Changing a nanobody against a Paenibacillus YheC/YheD family protein

The target is a YheC/YheD family protein from Paenibacillus.

Target sequence: MKSGKKRRHRISDKWAKTNALLGDKGLRLYIPQTRRFSQYTLRSMLEAYGMVYVKPVRGSLGRGVMRVEREAGGGYAYQLGSNRRSFGSFDACHLAIKRDIAGKSYLVQRGIHLLKYEGRAFDLRVVVQKSPSGGFEATGTVARVSYPGKIVTNGSQGGTILPADQVLQPHVGSGQKDAMIAHLERIGIQTIRQLRRRYPGMVEIGLDIAIDSQLRPWILEVNTTPDHCPFAILQDQTMIRRIIHYGRQYGVTYRLNCNKAKTVL

Starting nanobody, numbered sequentially rather than by an antibody scheme: EVQLVESGGGLVQAGGSLRLFCAASGFTFSDYGMAWLRQAPGKRREWVALIFDGIGPSYAKSVKDRFTISRDNAKNTVSLQMNSLKPEDTAIYFCAKFSGGRSDNGLSWGQGTQVTVSS

Predicted complex (target, then binder):
């Protein structure tokens, strides 16, 4: 029996976390359709959306993530890392993906076309923590900009960390950046509250949020033991100091070995 | 075509209340966030409030706890209840569909409704 003292509860099963969130009627609007990987679900979701992500149920650092697309000429393609492969038929594409999956459990998720900053896709990391005063607060938001040619934004795969307002400025009307960030913070707080119904000991999460061309936010993933290094490498240290301070109040000391990500494109 | 029509503005004394309304048409209302912005004389347009379906509303710090945004998807309307009004709240108030791009490109604004708060 786990005690109430355990400060960071790793929940690595992406399918279980997604299902927990779908129990909240409001959050459902921000969750891309997600199903277990099969030949049927891959085909049907490619037909519905044109682009999907195939990703391991368990995993980290963007490893094993594939972007799968229908091509304009009627073919199919998928990209794993920087390696893109094209196929004339669905069956050939599916077989190649199945070989790369190698029998592991994967999900198929509706692909969201990410906004770009200076030609590179980005998502946003939102951190939510238990507050010293009780309840939950969003303690940091940062942009993760993909390495050229990669389909993930993780710093361990060459991504660049930038202030969220900097990457949002070209996409959001004058004076609207703060409102967008505040909205993402509200989504984050509602997310941890819903997860706590299933995982009552949870004290922190990191959300990976995409924003589409209609400025709708999408929860791509929820990390239950998030890496806070993206905040530690920013020039402005206000967010990382707050994150560390809040973590200390529930007994967590972070080891921040932060030499993999960049802050300049 | 997207149309946003604001109403309910007027003159009110400090400490008073007003309720603004926005009628929306020309788009699938429930698919978008809706916002109120304001522009005071000689100042840049600023955010007041934002609401999306299913997630609680967000407010600018200057109006939090005094203003309440709400929406009615059945009537395609957004409202802003403004309480404890101050002279600093004097501005033209705009309803906006929250969408991509800059405010001067592709954004959908109404013509605005004037709110004047006298001391």
């Amino acid at each position: 029996m786990k005690s109430g003292k355990k400060r960071r509860h790793r929940i690595s099963d992406k399918w279980a976390k997604t299902n927990a969130l779908l129990g909240d009627k409001g959050l459902r609007l921000y969750i891309p359709q997600t199903r277990r990987f099969s030949q049927y679900t891959l085909r049907s979701m490619l037909e519905a959306y044109g682009m999907v992500y195939v990703k391991p149920v368990r995993g980290s650092l963007g490893r094993g993530v594939m972007r799968v697309e229908r091509e304009a000429g009627g073919g199919y393609a998928y990209q794993l890392g920087s390696n893109r492969r094209s196929f004339g038929s669905f069956d050939a594409c599916h077989l190649a993906i199945k070989r790369d999956i190698a029998g592991k459990s994967y999900l198929v998720q509706r692909g969201i076309h990410l906004l770009k900053y200076e030609g590179r896709a980005f998502d946003l990391r939102v951190v939510v923590q238990k507050s010293p005063s009780g309840g939950f607060e969003a303690t940091g938001t940062v942009a993760r900009v993909s390495y050229p040619g990669k389909i993930v934004t993780n710093g361990s795969q060459g991504g660049t960390i930038l202030p969220a307002d900097q990457v949002l400025q070209p996409h959001v009307g004058s004076g609207q950046k703060d409102a967008m960030i505040a909205h993402l913070e509200r989504i984050g707080i509602q997310t941890i509250r819903q997860l706590r119904r299933r995982y009552p000991g949870m004290v922190e999460i990191g959300l990976d949020i995409a924003i589409d061309s209609q400025l709708r936010p999408w929860i791509l993933e929820v990390n239950t033991t998030p890496d806070h290094c993206p905040f530690a490498i920013l020039q402005d240290q206000t967010m990382i100091r707050r994150i560390i301070h809040y973590g200390r109040q529930y007994g967590v000391t972070y080891r921040l070995n932060c030499n993999k990500a960049k802050t300049v494109l | 075509e997207v149309q946003l029509v604001e109403s309910g503005g007027g003159l009110v004394q400090a400490g008073g209340s007003l309720r603004l309304f926005c009628a929306a048409s020309g788009f699938t209302f429930s698919d978008y966030g809706m916002a109120w912005l304001r522009q005071a004389p000689g100042k840049r347009r600023e955010w007041v409030a934002l609401i999306f379906d299913g997630i609680g509303p967000s407010y600018a710090k200057s109006v939090k706890d005094r203003f309440t945004i709400s929406r009615d998807n059945a009537k395609n309307t957004v409202s802003l209840q403004m309480n404890s009004l101050k002279p600093e709240d004097t501005a033209i108030y705009f309803c906006a569909k929250f969408s991509g791009g800059r405010s001067d490109n592709g954004l959908s604004w109404g013509q605005g409704t004037q709110v004047t708060v006298s001391s």

All structures and binding effects described here are predicted, not measured.

Q: The first step makes D53Y in the nanobody's CDR2 loop, where the backbone of Asp53 hydrogen-bonds to target Tyr30. Is the variant predicted to gain or lose affinity relative to the parent sequence, meaning the best design so far?

A: It loses predicted affinity and is set aside. No reliable bound arrangement emerges, so the cause is uncertain, but a bulky ring may disturb the loop as it sits in this parent.

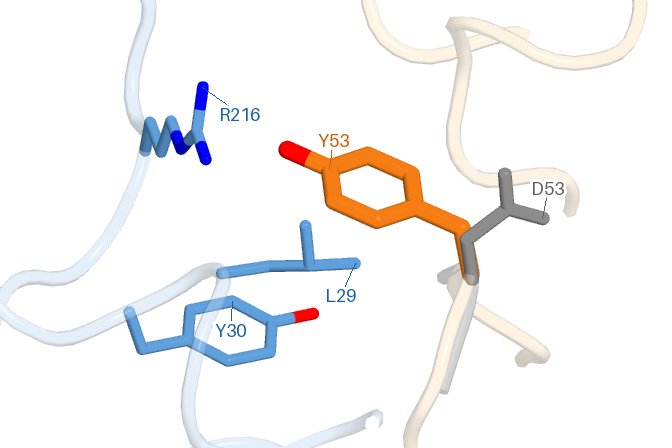
D53Y near target Leu29, Tyr30 and Arg216, with the old side chain gray, the new one orange and target residues blue. Each close-up shows one of several predicted models, with close polar atoms joined by dashes; only those that persist from model to model count as bonds in the text.

Q: Pro57 in CDR2 only grazes target Arg186. Does P57R improve predicted binding?

A: No, predicted binding declines sharply, and the variant cannot be placed with confidence. Proline may help shape the loop, and a new positive charge could be repelled by target Arg186.

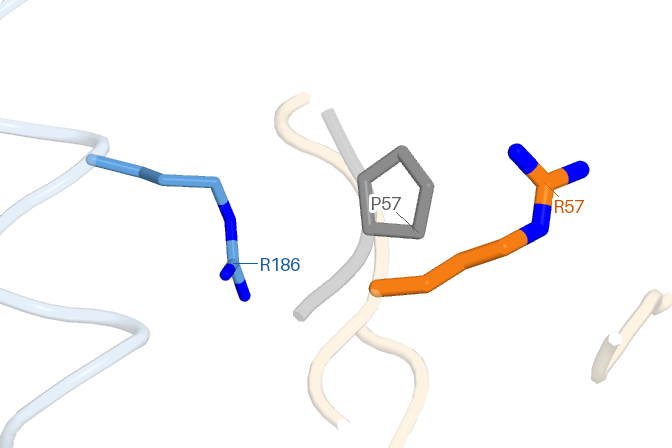
P57R beside target Arg186.

Q: The backbone of Gly54 in CDR2 hydrogen-bonds to target Gln190, while Phe98 in CDR3 rests against target Gln176, Met180 and Leu215. Does G54S/F98S strengthen or weaken the modelled complex?

A: It greatly weakens the modelled complex, leaving no trustworthy structure. Restricting the glycine backbone or removing a hydrophobic ring could each do harm, and this step cannot separate the two.

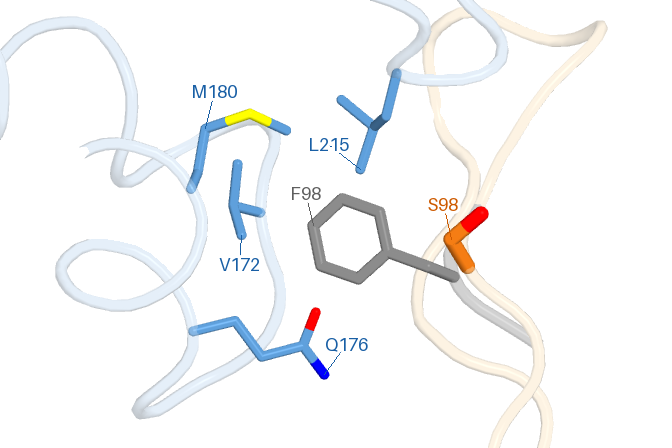
F98S with target Val172, Gln176, Met180 and Leu215.

Q: G54L changes only the CDR2 glycine whose backbone bonds to target Gln190. Is affinity expected to rise or fall?

A: It is expected to fall steeply, and the new contacts cannot be established. The position may have little room for a side chain, or may need backbone angles that glycine adopts most easily.

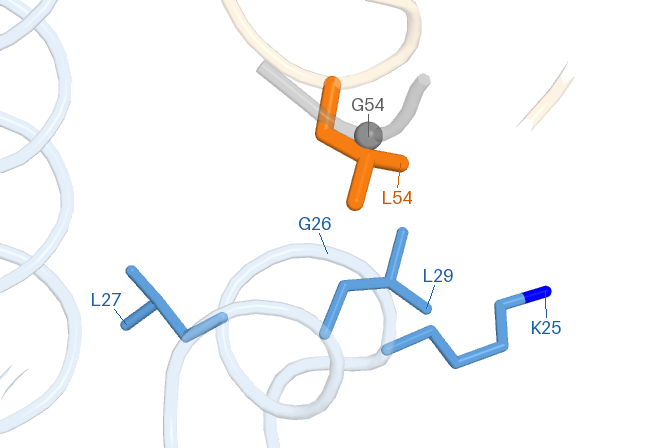
G54L with target Lys25, Gly26, Leu27 and Leu29.

Q: Phe52 in CDR2 lies against target His183. Does the F52S version have better predicted binding than the parent sequence?

A: No, its predicted binding is worse, and its placement is uncertain. Small, polar serine probably cannot replace the broad surface that phenylalanine offers the histidine ring.

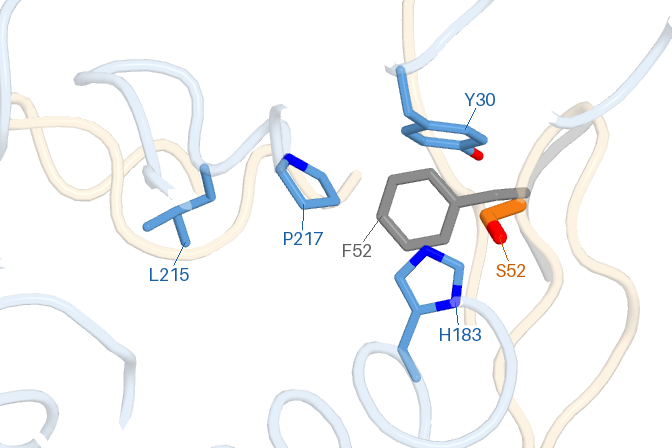
F52S with target Tyr30, His183, Leu215 and Pro217.

Q: Ile55 in CDR2 nestles among target Tyr30, His183, Arg186 and Ile187. Does I55P make the computed complex stronger or weaker?

A: The computed complex is much weaker, with no dependable geometry. Proline constrains the backbone and lacks isoleucine's reach, so it probably fills this largely hydrophobic niche poorly.

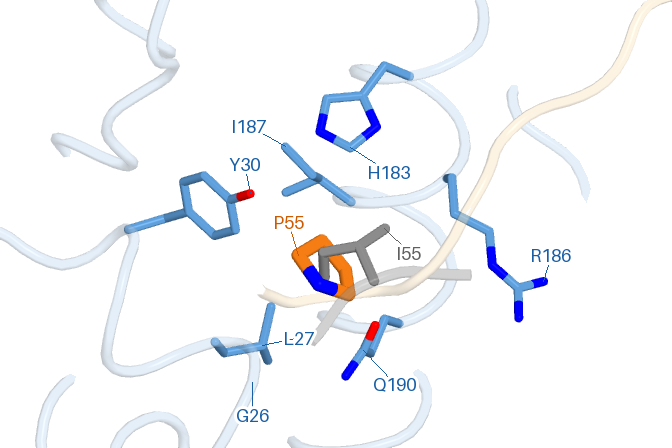
I55P amid target Tyr30, His183, Arg186 and Ile187.

Q: Ser58 in CDR2 touches target Ala182. Does S58A gain or lose predicted affinity?

A: Neither, so the parent sequence stays. Ala58 keeps the contact with target Ala182 and also meets target Arg186, which suggests that the serine hydroxyl contributes little.

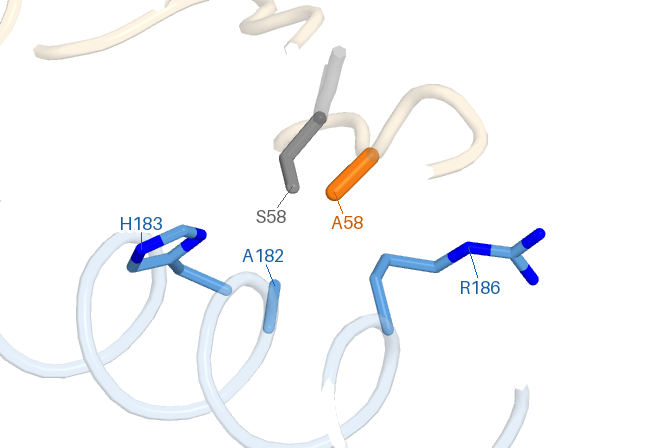
S58A beside target Ala182, His183 and Arg186.

Q: F52Q replaces the CDR2 ring that lies against target His183 with an amide. Does modelled binding improve?

A: No, modelled binding declines greatly, and no clear binding mode is found. Glutamine is longer than serine yet also fails, so the position seems to need an aromatic or hydrophobic surface.

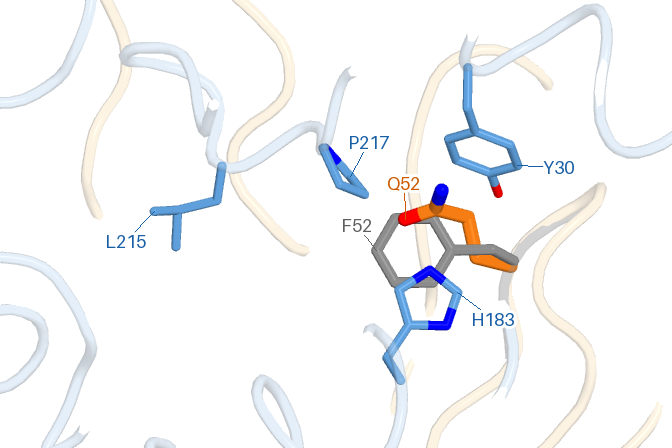
F52Q with target Tyr30, His183, Leu215 and Pro217.

Q: I55E puts an acid in place of the CDR2 isoleucine seated among target Tyr30, His183, Arg186 and Ile187. Is this predicted to strengthen or weaken the complex?

A: It is predicted to weaken it severely, and the variant has no reliable placement. Although target Arg186 offers a positive charge nearby, partly burying a carboxylate probably costs more than any pairing returns.

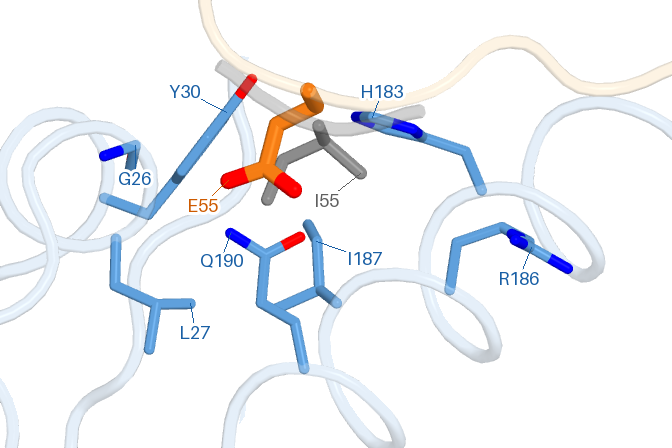
I55E amid target Leu27, Tyr30, His183, Arg186 and Ile187.

Q: F98V shrinks the CDR3 residue that touches target Gln176, Met180 and Leu215. Does computed affinity go up or down?

A: Computed affinity is about the same, and the change is not kept. Of those target partners, Val98 retains only Leu215. Elsewhere, binder Tyr32 meets target Gln214, and binder Ile55 trades target Arg186 for Leu27. A backbone hydrogen bond from binder Gly56 to target Arg186 appears as the one from binder Gly54 to target Gln190 goes. The ring seems dispensable, perhaps because these adjustments compensate.

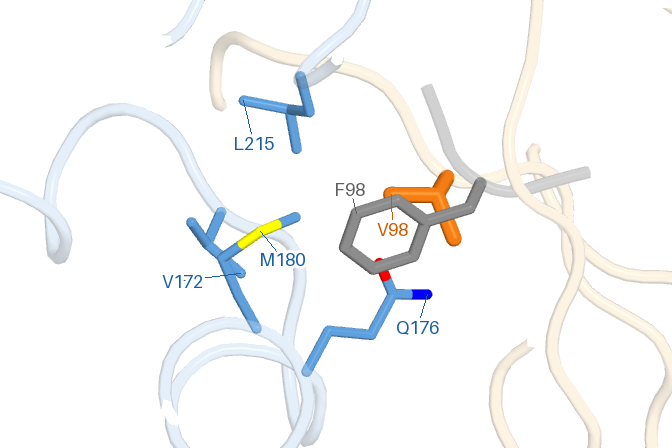
F98V with target Val172, Gln176, Met180 and Leu215.

Q: Arg102 in CDR3 has no lasting contact with the target. Is the R102Q version predicted to bind better than the parent sequence?

A: No, predicted binding is on a par, and the parent sequence stays. Gln102 finds no stable partner either, which may explain the tie. The backbones of binder Gly56 and Pro57 gain hydrogen bonds to target Arg186, without evident benefit.

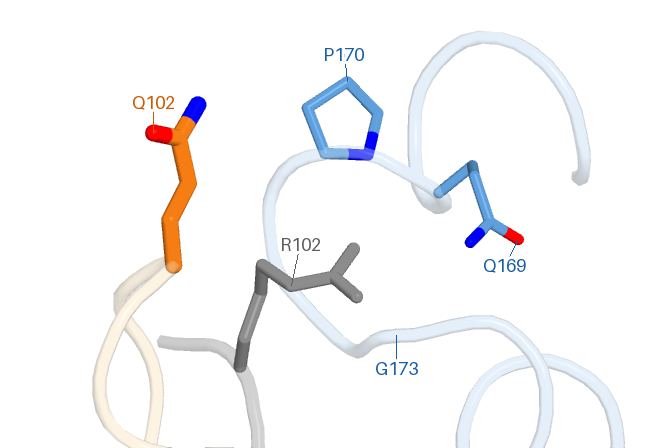
R102Q near target Gln169, Pro170 and Gly173.

Q: Gly101 in CDR3 just brushes target His171 and Val172. Does G101F strengthen or weaken the modelled complex?

A: It strengthens the modelled complex, and G101F joins the parent sequence. Phe101 lies against target Ala179, Met180, His183 and Leu215, and forms a hydrogen bond with target Gly173, backbone to backbone. Covering this mostly nonpolar patch probably outweighs the contacts lost: binder Leu50 with target Ala179, binder Phe98 with target Gln176, and the backbone bond from binder Asp53 to target Tyr30.

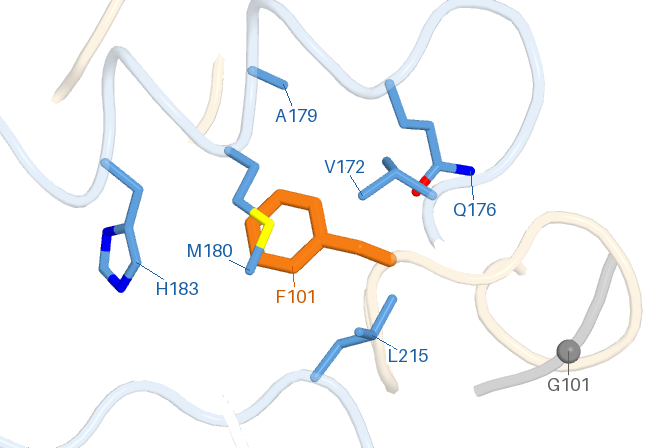
G101F with target Ala179, Met180, His183 and Leu215.

Q: In the G101F parent, Arg102 of CDR3 hydrogen-bonds to the backbone of target Ser213 and touches target Leu215. Does adding R102F gain or lose predicted affinity?

A: It gains predicted affinity and is carried forward. The nanobody shifts, and Phe102 now covers target Ala179, Met180, His183 and Leu215, while its backbone hydrogen-bonds to target Gln176 and to the backbone of target Leu215. Binder Phe52 adds contacts with target Leu29 and Tyr30, and framework Trp47 leaves target Asp178 and Ala182 for Gln176. A ring likely suits the nonpolar patch better than a charged side chain, though the wider rearrangement may contribute too.

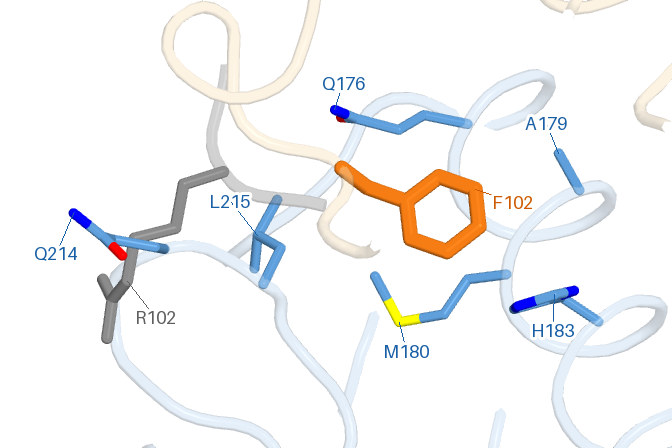
R102F with target Gln176, Ala179, Met180, His183 and Leu215.

Q: Asp31 in CDR1 forms a salt bridge with target Lys25. Does D31Y improve computed binding over the G101F/R102F parent?

A: No, computed binding drops sharply, and Asp31 stays. Tyr31 makes no consistent contact, and the nanobody moves. Binder Phe52 loses target Leu29 and Tyr30, and binder Ile55 loses a backbone hydrogen bond to target Arg186. Binder Leu50, Phe101 and Asp104 pick up target Ala179, Leu215 and Gly173 respectively, but this does not compensate. The charge pair probably anchors this edge of the interface.

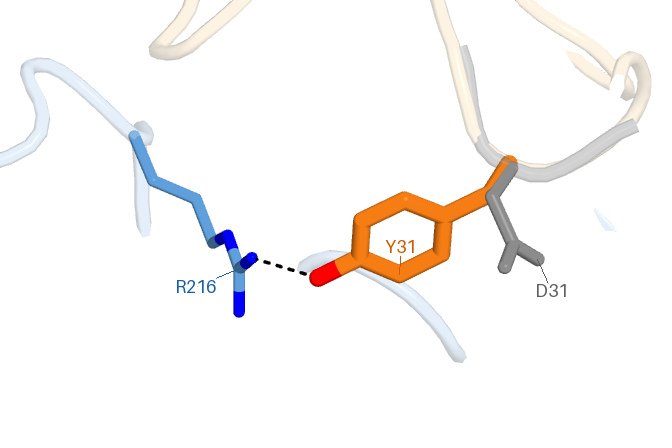
D31Y with target Arg216.

Q: Asp53 in CDR2 now only skims target Gly26, and Asp104 in CDR3 has no stable target partner. Is D53Y/D104N expected to strengthen or weaken the complex?

A: It is expected to strengthen it, and both changes are kept. Tyr53 rests on target Lys25 and Gly26, binder Phe52 also reaches that glycine, and Asn104 has no steady partner. Binder Phe102 stops packing against target Leu215, and hydrogen bonds are lost from the binder's Ile55 backbone to target Arg186 and from binder Ser103 to the backbone of target Gln214.

D53Y alone hurts the starting design, so the shifted interface may now give the ring a surface to lie on. Removing the charge at binder position 104 could also matter, and neither change can take the credit alone.

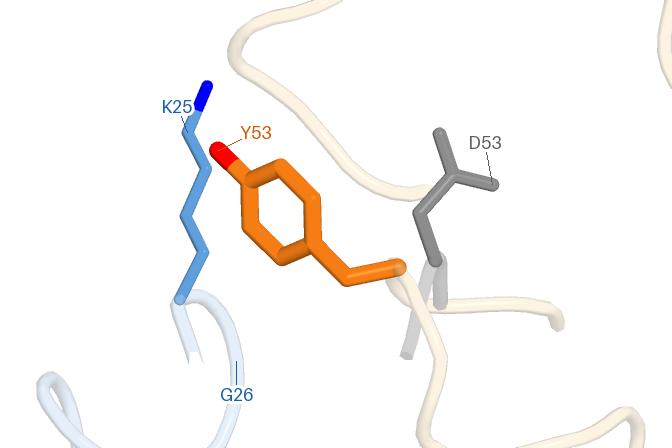
D53Y beside target Lys25 and Gly26.

The best design overall carries D53Y/G101F/R102F/D104N. Its predicted binding is far better than that of the starting nanobody, and its interface is modelled with moderate confidence.

Final sequence: EVQLVESGGGLVQAGGSLRLFCAASGFTFSDYGMAWLRQAPGKRREWVALIFYGIGPSYAKSVKDRFTISRDNAKNTVSLQMNSLKPEDTAIYFCAKFSGFFSNNGLSWGQGTQVTVSS

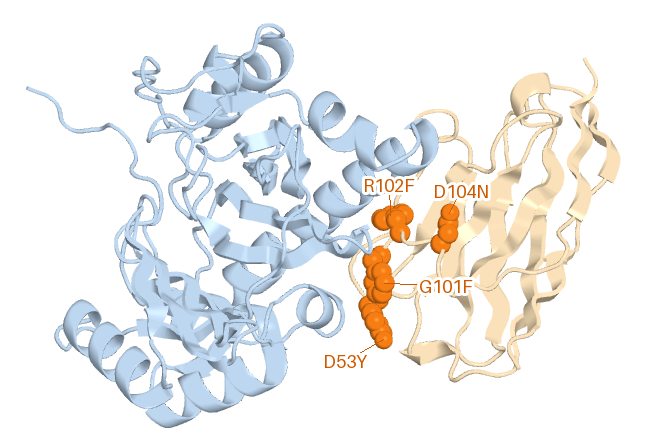
The whole final complex, with the target pale blue, the binder pale orange and side chains that differ from the start as orange spheres.

Against this target, the predictions favor hydrophobic and aromatic side chains on the helical surface around target His183 and Tyr30. In CDR2, that means a ring at position 52 against target Gly26, Leu29, Tyr30 and His183, and a branched hydrophobic residue at 55 reaching toward target Leu27 and Ile187. In CDR3, they favor phenylalanines at 101 and 102: Phe102 ends up on target Gln176, Ala179, Met180 and His183, and Phe101 on target Arg216. They also favor an acid at binder position 31 to pair with target Lys25. Binder Tyr53 is favored only in the company of Asn104 and the two new phenylalanines.

In the starting design, alanine at 58 and valine at 98 are tolerated without gain. The predictions argue against polar replacements at binder position 52, proline or glutamate at 55, bulk at Gly54, arginine in place of Pro57, and giving up the Asp31 salt bridge for a tyrosine.